# Nanobody design against Golgi-associated plant pathogenesis-related protein 1

The target is Golgi-associated plant pathogenesis-related protein 1 from Rhabditida.

Target sequence: MSLDSAAFCQQILEAHNRLRQQHGSPALTMSSDLSEQAQHWAEKLAARRHLAYCELPGIGENITFFPIWIDGEKVVEHWYSENMKYEYDTPGWQAGTNYFTQIVWKTTEEIGVGRAFVLPDTTDGNADMTTHAGNLNEQVVVAFYRPAGNNNRVGQFAANVHKPTNVNSIGQE

Starting nanobody, numbered sequentially along its chain: QLQLVESGGGLVQAGGSMRLSCAASRNFGIRSMGWHRQAPGKQRELVAKIVLEWPGYADSVKGRFTISRDNTKNTVYLQMNSLKVEDTAVYYCAARLADGFIYYWGQGTQVTVSS

Predicted starting complex, target first:
């Protein structure tokens, strides 16, 4: 069962800040203007039914379509799960880790969150006609970050993506 | 181009079990995989699908069917237990890529449940 939007956004913020503390990064604050932008983008993506990044200058992005019952904590866990692929001993951009590195990026200060519910697509005839069932519907979740993380200049990943304080407990997940 | 190959169908008595398999020609870029079915004279209906790591089921099969995915083999499975005559249908594997909502379909496999 999906939460109302305020509770959902709070879950996302709290999950970020729990993980950021583990990685030695300061807590993020929720930004109302960034959330308005994230919400607008989420609505466009839900209507287009196609993932695309907004590419606003200086703004980082984590964007995924999820089943509608996934709460904000699970959203962040999904994005954070990329941590298992990241090699700290060779810091830098690494394929398939950008969602994780943005979550923990030390100099990022603000997050904005938006989400929209995806209506079933009936334009393809019989394809997906039964997805009106509640547990099969989807939502798109957009998180915008300011300043953007994932800066690939020399030294930036090393400065902003640190090992967690309890490496074994995180690696055991 | 994504190709899907179903296997595992056949004849089973009511109350029995059957496992369907669907192998995909690649595993990168696949956002969801699932099963639809079409009984004679009826429209094709969604039975179960996995989106990312989370399964979902039609109400008519909850508690009896289980969908699972083996990413190392690019394969999705449908375990069907406590089968009923009304589960008789052609079962189609379907998948969607990450960048679209167009389904790719397998050729289908017949499941027949006899009383």
């Amino acid at each position: 069962m999906s939460l109302d939007s305020a509770a959902f956004c709070q879950q996302i913020l709290e999950a970020h800040n729990r993980l950021r503390q583990q990685h030695g990064s300061p807590a993020l604050t929720m930004s109302s203007d960034l959330s308005e932008q994230a919400q607008h983008w989420a609505e466009k993506l839900a209507a287009r039914r196609h993932l695309a990044y907004c590419e606003l200058p200086g703004i980082g992005e984590n964007i995924t379509f999820f089943p509608i019952w996934i709460d904000g904590e699970k959203v962040v866990e999904h994005w954070y799960s990329e941590n298992m692929k990241y090699e700290y001993d060779t810091p830098g951009w690494q394929a398939g880790t950008n969602y994780f590195t943005q979550i923990v990026w030390k100099t990022t200060e603000e997050i904005g969150v938006g989400r929209a519910f995806v209506l079933p697509d009936t334009t393809d005839g019989n394809a997906d006609m039964t997805t009106h069932a509640g547990n099969l519907n989807e939502q798109v979740v957009v998180a915008f970050y300011r300043p953007a993380g994932n800066n690939n200049r020399v030294g930036q990943f090393a400065a902003n993506v640190h090992k967690p304080t309890n490496v074994n407990s995180i690696g055991q997940e | 181009q994504l190709q899907l190959v179903e296997s595992g169908g056949g004849l089973v008595q009511a109350g029995g079990s059957m496992r369907l398999s669907c192998a995909a020609s690649r595993n990168f870029g696949i956002r969801s995989m699932g099963w639809h079915r079409q009984a004679p004279g009826k429209q094709r209906e969604l039975v179960a699908k996995i989106v990312l790591e989370w399964p979902g089921y039609a109400d008519s099969v909850k508690g009896r069917f289980t969908i699972s995915r083996d990413n190392t083999k690019n394969t999705v499975y449908l375990q069907m237990n406590s089968l009923k005559v009304e589960d008789t249908a052609v079962y189609y594997c379907a998948a969607r890529l990450a960048d679209g909502f167009i389904y790719y379909w397998g050729q289908g496999t017949q499941v027949t449940v006899s009383s």

All structures and outcomes here are computed predictions about the binding interface, not measurements.

## CDR2 and CDR3 side chains

Step 1. Think of L52F in CDR2 with F101L in CDR3 as a predicted upgrade to binding. Phe52 stays against target His78 and trades target Phe66 for Thr64. Leu101 still rests on target Arg49 and Phe65, loses Val118 in this model, and gains a backbone hydrogen bond with Arg49. Elsewhere, binder Tyr103 gains a hydrogen bond to target Asp124, while binder Glu53 loses its bond to target His78. The smaller leucine may let the backbones approach, but neither substitution is tested alone. The pair enters the reference, the best design so far.

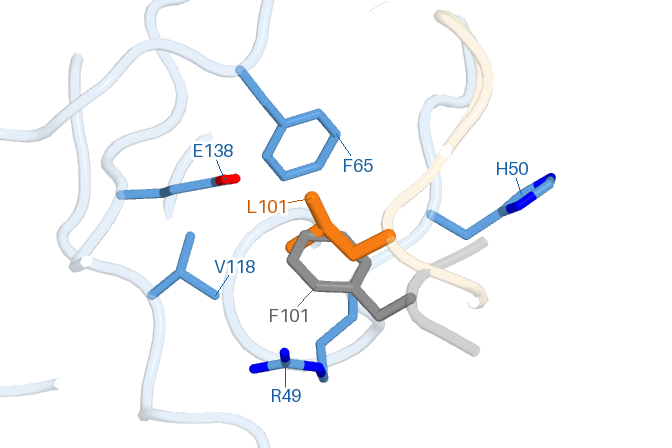
F101L beside target Arg49, Phe65 and Val118, with the old side chain gray, the new one orange and target residues blue. Dashes in these pictures mark polar contacts in a single prediction; the description keeps to bonds found in a majority of the models.

Step 2. K49Y, F52G and W54K are evaluated together in CDR2, and the predicted effect on binding is strongly unfavorable. In the reference, binder Lys49 holds target Leu136 and forms a salt bridge with target Glu138, while binder Trp54 lies across target Phe66, Pro67, Trp69, Ile70 and His78. The variant cannot be placed reliably, so its contacts are unknown. Stripping aromatic rings from a largely hydrophobic patch and removing a charge pair could both contribute. The reference stands.

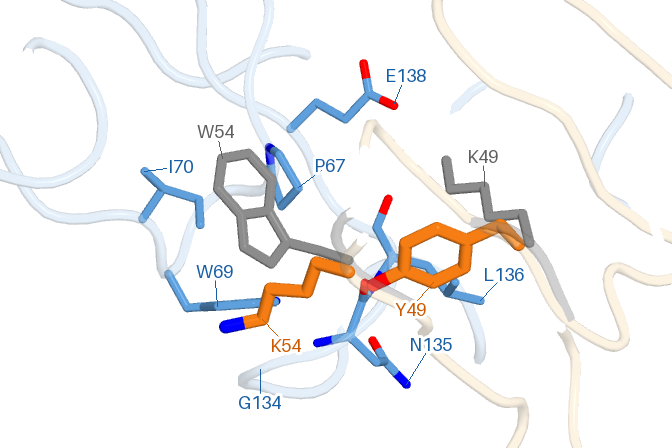
W54K and K49Y, with the variant laid onto the earlier pose, near target Pro67, Trp69, Ile70, Leu136 and Glu138.

Step 3. Following G100S and Y103P in CDR3, the modelled complex is more stable. Ser100, like the glycine, only grazes target Arg49 and His50, and Pro103 gives up the hydrogen bond to target Asp124. Binder Arg31 in CDR1 gains a hydrogen bond to the backbone of target Phe65. Both substitutions restrict backbone freedom, which might steady the loop, and both are carried forward.

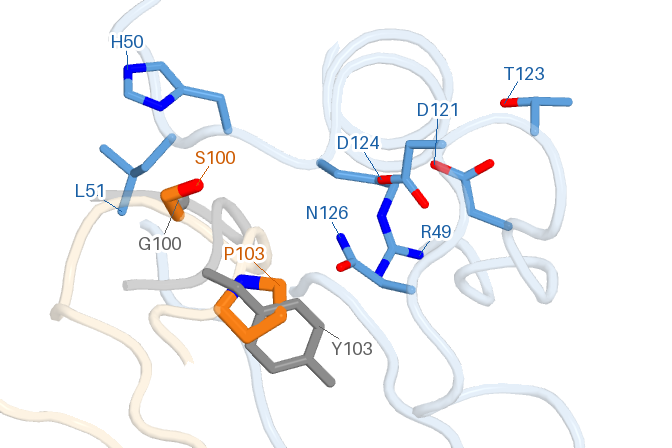
Y103P and G100S with target Arg49, His50 and Asp124.

Step 4. Think of W54F with L101F as a large downgrade to predicted binding. Phe54 keeps the hydrophobic patch but no longer reaches target His78. Phe101 loses the backbone bond with target Arg49 and the contact with target Val118 that leucine makes in the current reference. Binder Asp99 loses its packing against target His50 and its backbone bond with target Leu51, although binder Arg44 now meets target Asn126. A ring too small at 54, one too bulky at 101, or both could be responsible. Neither is kept.

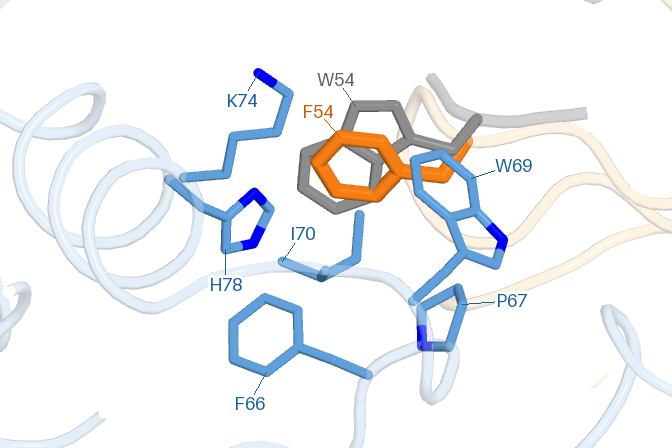
W54F among target Phe66, Pro67, Trp69, Ile70 and His78.

Step 5. For F52M with P103L, the computed call on binding is strongly unfavorable. Met52 touches target Thr64 and His78, as phenylalanine does, and Leu103 brushes target Asp124 where proline has no lasting contact. The nanobody shifts, regaining its Glu53 bond to target His78 but losing its Asp99 backbone bond with target Leu51. Contacts at the substituted positions do not explain so large a drop. The reference is unchanged.

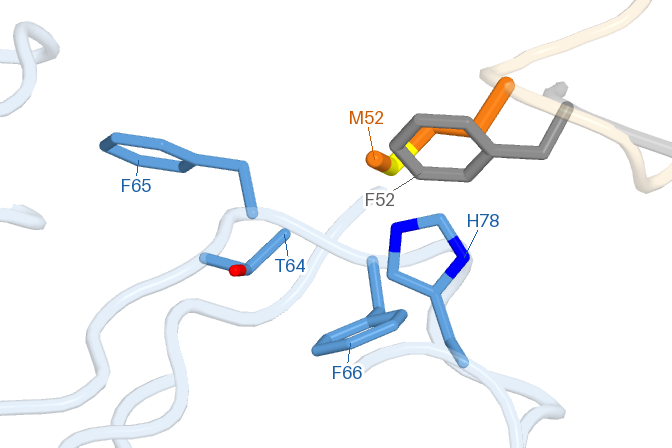
F52M beside target Thr64, Phe66 and His78.

## The CDR3 periphery

Step 6. Following I102R, the complex is predicted to be less stable. Ile102 lightly touches target Arg49, whereas Arg102 finds no consistent partner. Repulsion between the arginines is a plausible cause, and isoleucine stays.

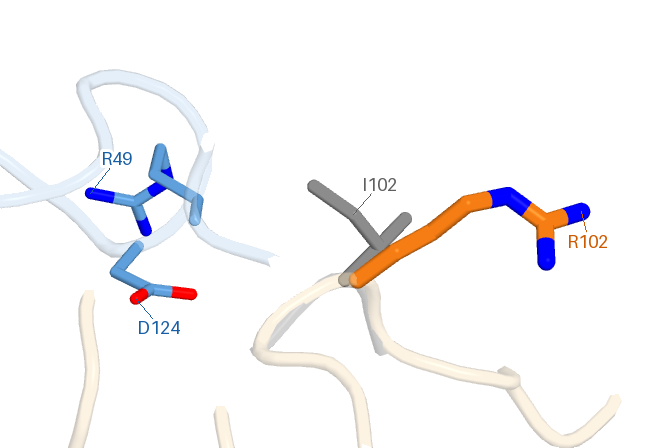
I102R near target Arg49 and Asp124.

Step 7. Think of A98E as neutral for predicted binding. Alanine and glutamate both merely skim target Leu51, suggesting that the added charge stays outside the packed interface. The reference keeps Ala98.

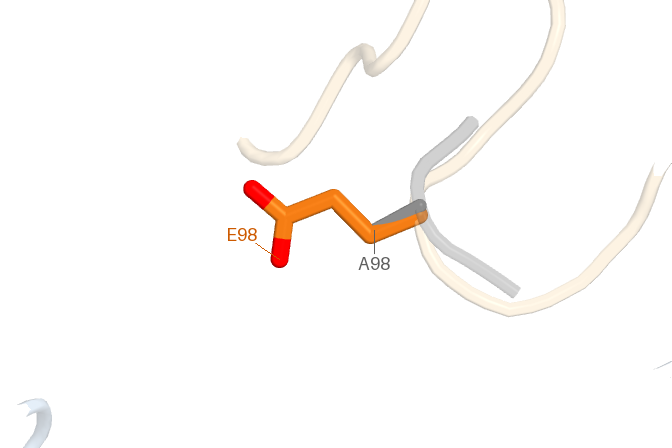
A98E, with no target residue close enough to be drawn.

## Loop contacts around target Phe65 and Glu138

Step 8. V51L and Y57T are evaluated in CDR2, and the prediction for binding is strongly unfavorable. Val51 sits against target Pro67, and the longer Leu51 also reaches target Phe66 and Glu138. Thr57 loses tyrosine's faint contact with target Leu136. The pose moves: binder Arg31 switches its hydrogen bond from the backbone of target Phe65 to that of Arg49, and binder Leu101 replaces Asp99 in packing against target His50. The backbone bond with target Leu51 also breaks. Extra bulk at 51 may push the loops out of register, though Y57T could share the blame. Both are dropped.

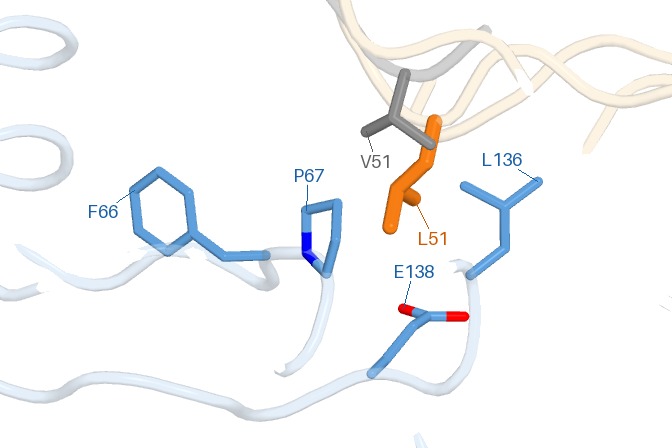
V51L beside target Phe66, Pro67 and Glu138.

Step 9. Following F52L and L97M, the modelled complex is about equally stable. Leu52 keeps target Thr64 and His78 and adds Phe66, while CDR3 position 97 has no regular partner before or after. In a shifted pose, binder Arg31 again switches to target Arg49, and binder Lys49 loses its bonds to target Leu136 and Glu138. Binder Arg96 gains contacts with target Asp121 and Thr123, which may compensate. The reference stands.

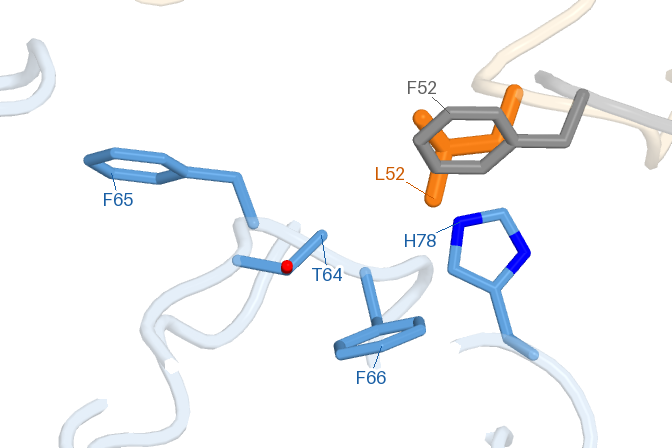
F52L with target Thr64, Phe66 and His78.

Step 10. Think of R96Q, A98E and D99N, all in CDR3, as an upgrade to predicted binding. Arg96 has no persistent contact in the reference, and Gln96 just reaches target Glu138. Position 98 still only skims target Leu51. Asn99 keeps aspartate's backbone hydrogen bonds to target His50 and Leu51 but not its packing against His50, and binder Leu101 gains contact with target Glu138. Since A98E alone is neutral, the gain probably involves the other substitutions, though these small contact changes do not establish why. All three join the reference.

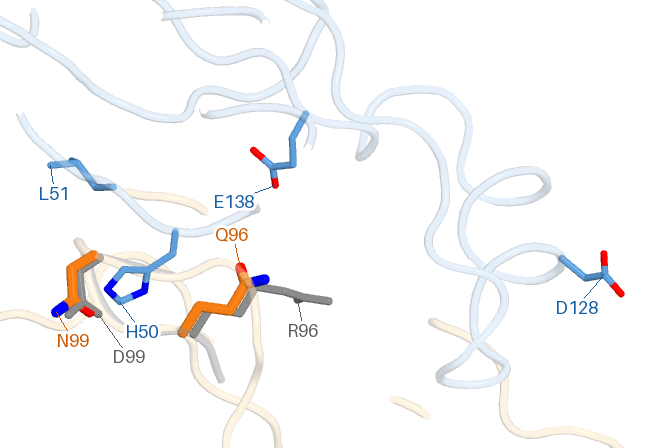
D99N and R96Q near target His50, Leu51 and Glu138.

Step 11. For F52L with L101F, the computed verdict on binding is unfavorable. Leu52 keeps target His78 and exchanges Thr64 for Phe66. Phe101 still leans on target Arg49 but loses the backbone bond to it, along with contacts to target Phe65, Val118 and Glu138. As the pose shifts, binder Asn99 loses its backbone bonds and binder Arg31 moves its bond from target Phe65 to Arg49. F52L is tolerated in step 9, so suspicion falls on Phe101, without proof. Neither is adopted.

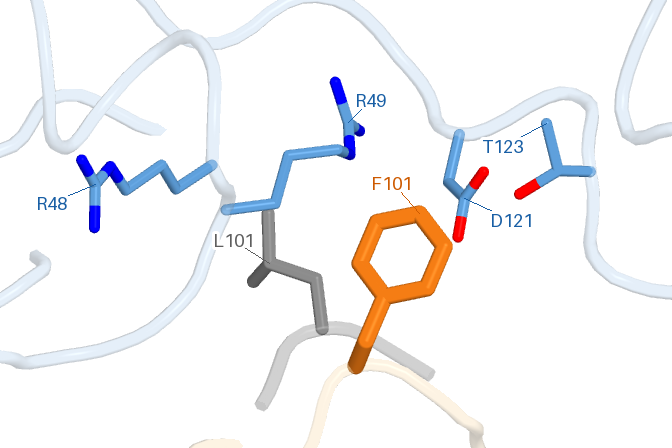
L101F, with the old binder laid onto the new pose, near target Arg48, Arg49, Asp121 and Thr123.

## The base of CDR3

Step 12. Following P103N, the complex is predicted to be more stable. Neither proline nor asparagine holds a steady contact with the target, so the contacts leave this gain unexplained. Asn103 is carried forward.

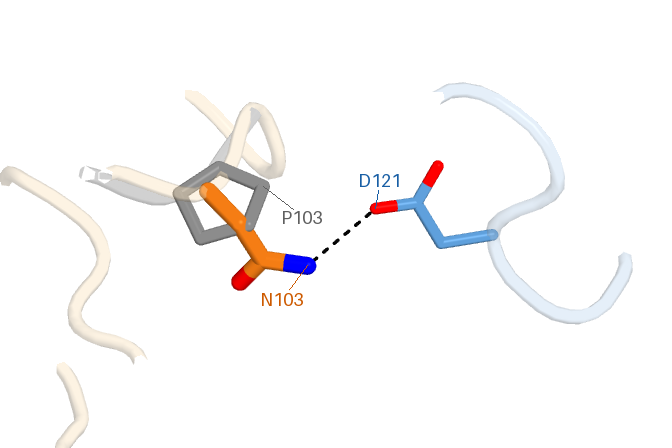
P103N near target Asp121.

## CDR1 and its neighboring loops

Step 13. Think of R31A, A58I and N99L as a large predicted downgrade to binding. Ala31 forfeits arginine's salt bridge with target Glu138, as well as its packing and hydrogen bond with target Phe65. Ile58 in CDR2 remains marginal, brushing target Ala133 in addition to Leu136. Leu99 keeps the backbone bond with target Leu51 and nestles against it, but loses the bond to target His50. Binder Lys49 also lets go of target Leu136. Losing Arg31 is a likely cause, though it is not isolated. The reference stands.

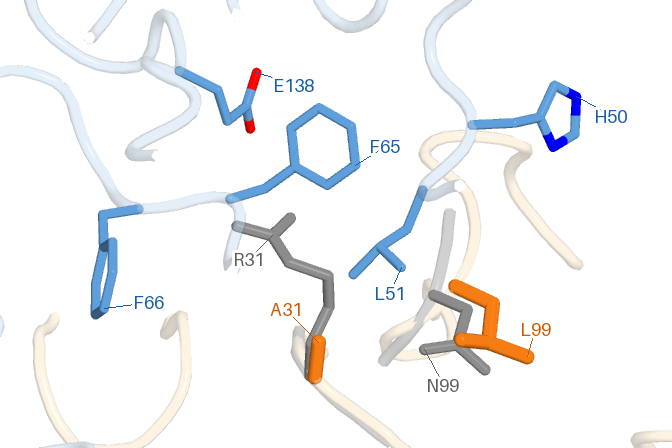
N99L and R31A with target His50, Leu51, Phe65 and Glu138.

Step 14. G56L in CDR2 is evaluated alone, and its expected effect on binding is unfavorable. Gly56 scarcely meets target Leu136. Leu56 gains contact with target Trp69, but binder Lys49 loses its hydrogen bond and packing with target Leu136. The added side chain seems to disturb more than it contributes, so glycine stays.

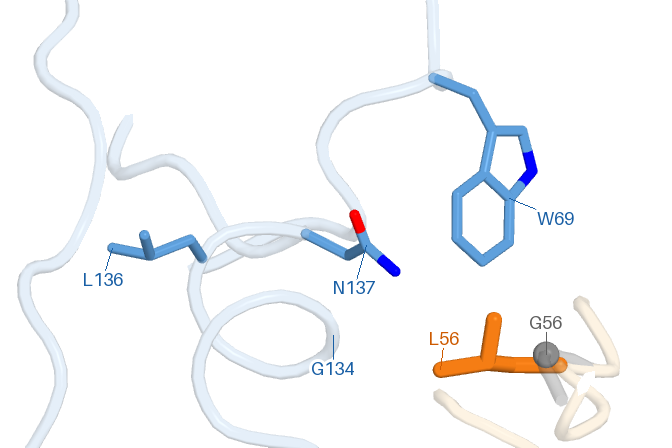
G56L near target Trp69 and Leu136.

Step 15. Following R31Q and L101D, the modelled complex is far less stable. Neutral Gln31 cannot form the salt bridge and only grazes target Phe65 and Glu138. Asp101 lies against target Arg49 and His50, without leucine's backbone bond or its contacts with target Phe65, Val118 and Glu138. The pose shifts, separating binder Lys49 from target Leu136 and breaking the bond between binder Asn99 and target Leu51. Removing a positive charge and adding a negative one probably both suit this hydrophobic, acidic spot poorly. Neither is kept.

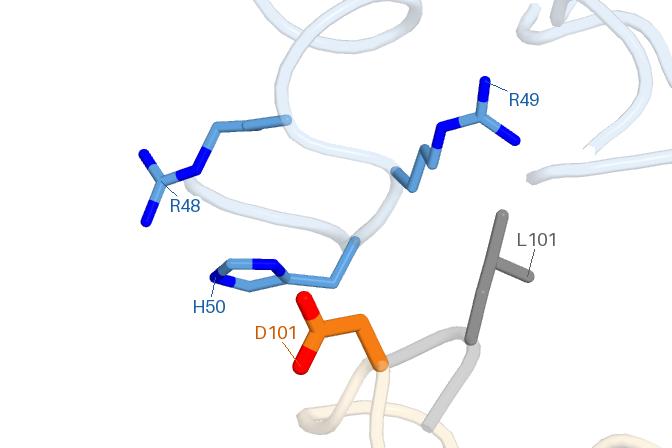
L101D, with the old binder laid onto the new pose, beside target Arg48, Arg49 and His50.

## The whole interface

The best design is the reference from step 12, carrying L52F, R96Q, A98E, D99N, G100S, F101L and Y103N. It is predicted to bind far better than the start, and its interface is modelled with confidence.

Final sequence: QLQLVESGGGLVQAGGSMRLSCAASRNFGIRSMGWHRQAPGKQRELVAKIVFEWPGYADSVKGRFTISRDNTKNTVYLQMNSLKVEDTAVYYCAAQLENSLINYWGQGTQVTVSS

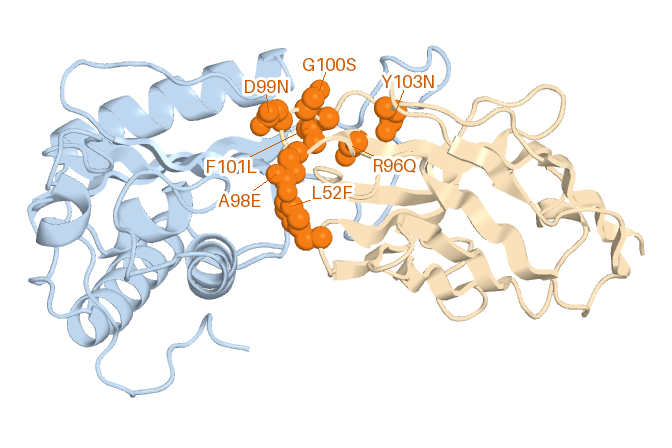
The final complex, with the target pale blue, the binder pale orange and side chains that differ from the start as orange spheres.

The predictions favor positive side chains around target Glu138: binder Arg31, which also engages target Phe65, and binder Lys49, which joins framework Leu46 against target Leu136. The target surface from Thr64 to His78 suits hydrophobic CDR2 residues, with a compact Val51, a broad Trp54 and Phe52, where leucine also appears tolerable.

In CDR3, the predictions favor backbone hydrogen bonds along target Arg49 to Leu51, made by binder Asn99 and Leu101, with binder Ser100 also bonding to target His50 in the final model. Designs with leucine at 101 fare better than those with phenylalanine or aspartate, always alongside other changes. Asparagine is preferred to proline at 103, while 98 accepts alanine or glutamate.

The models argue against arginine at 102 and leucine at 56 and, less directly, against enlarging Val51 or replacing Arg31, Lys49 or Trp54. Extra hydrophobic contact tends not to pay when it costs the hydrogen bonds that appear to align the loops.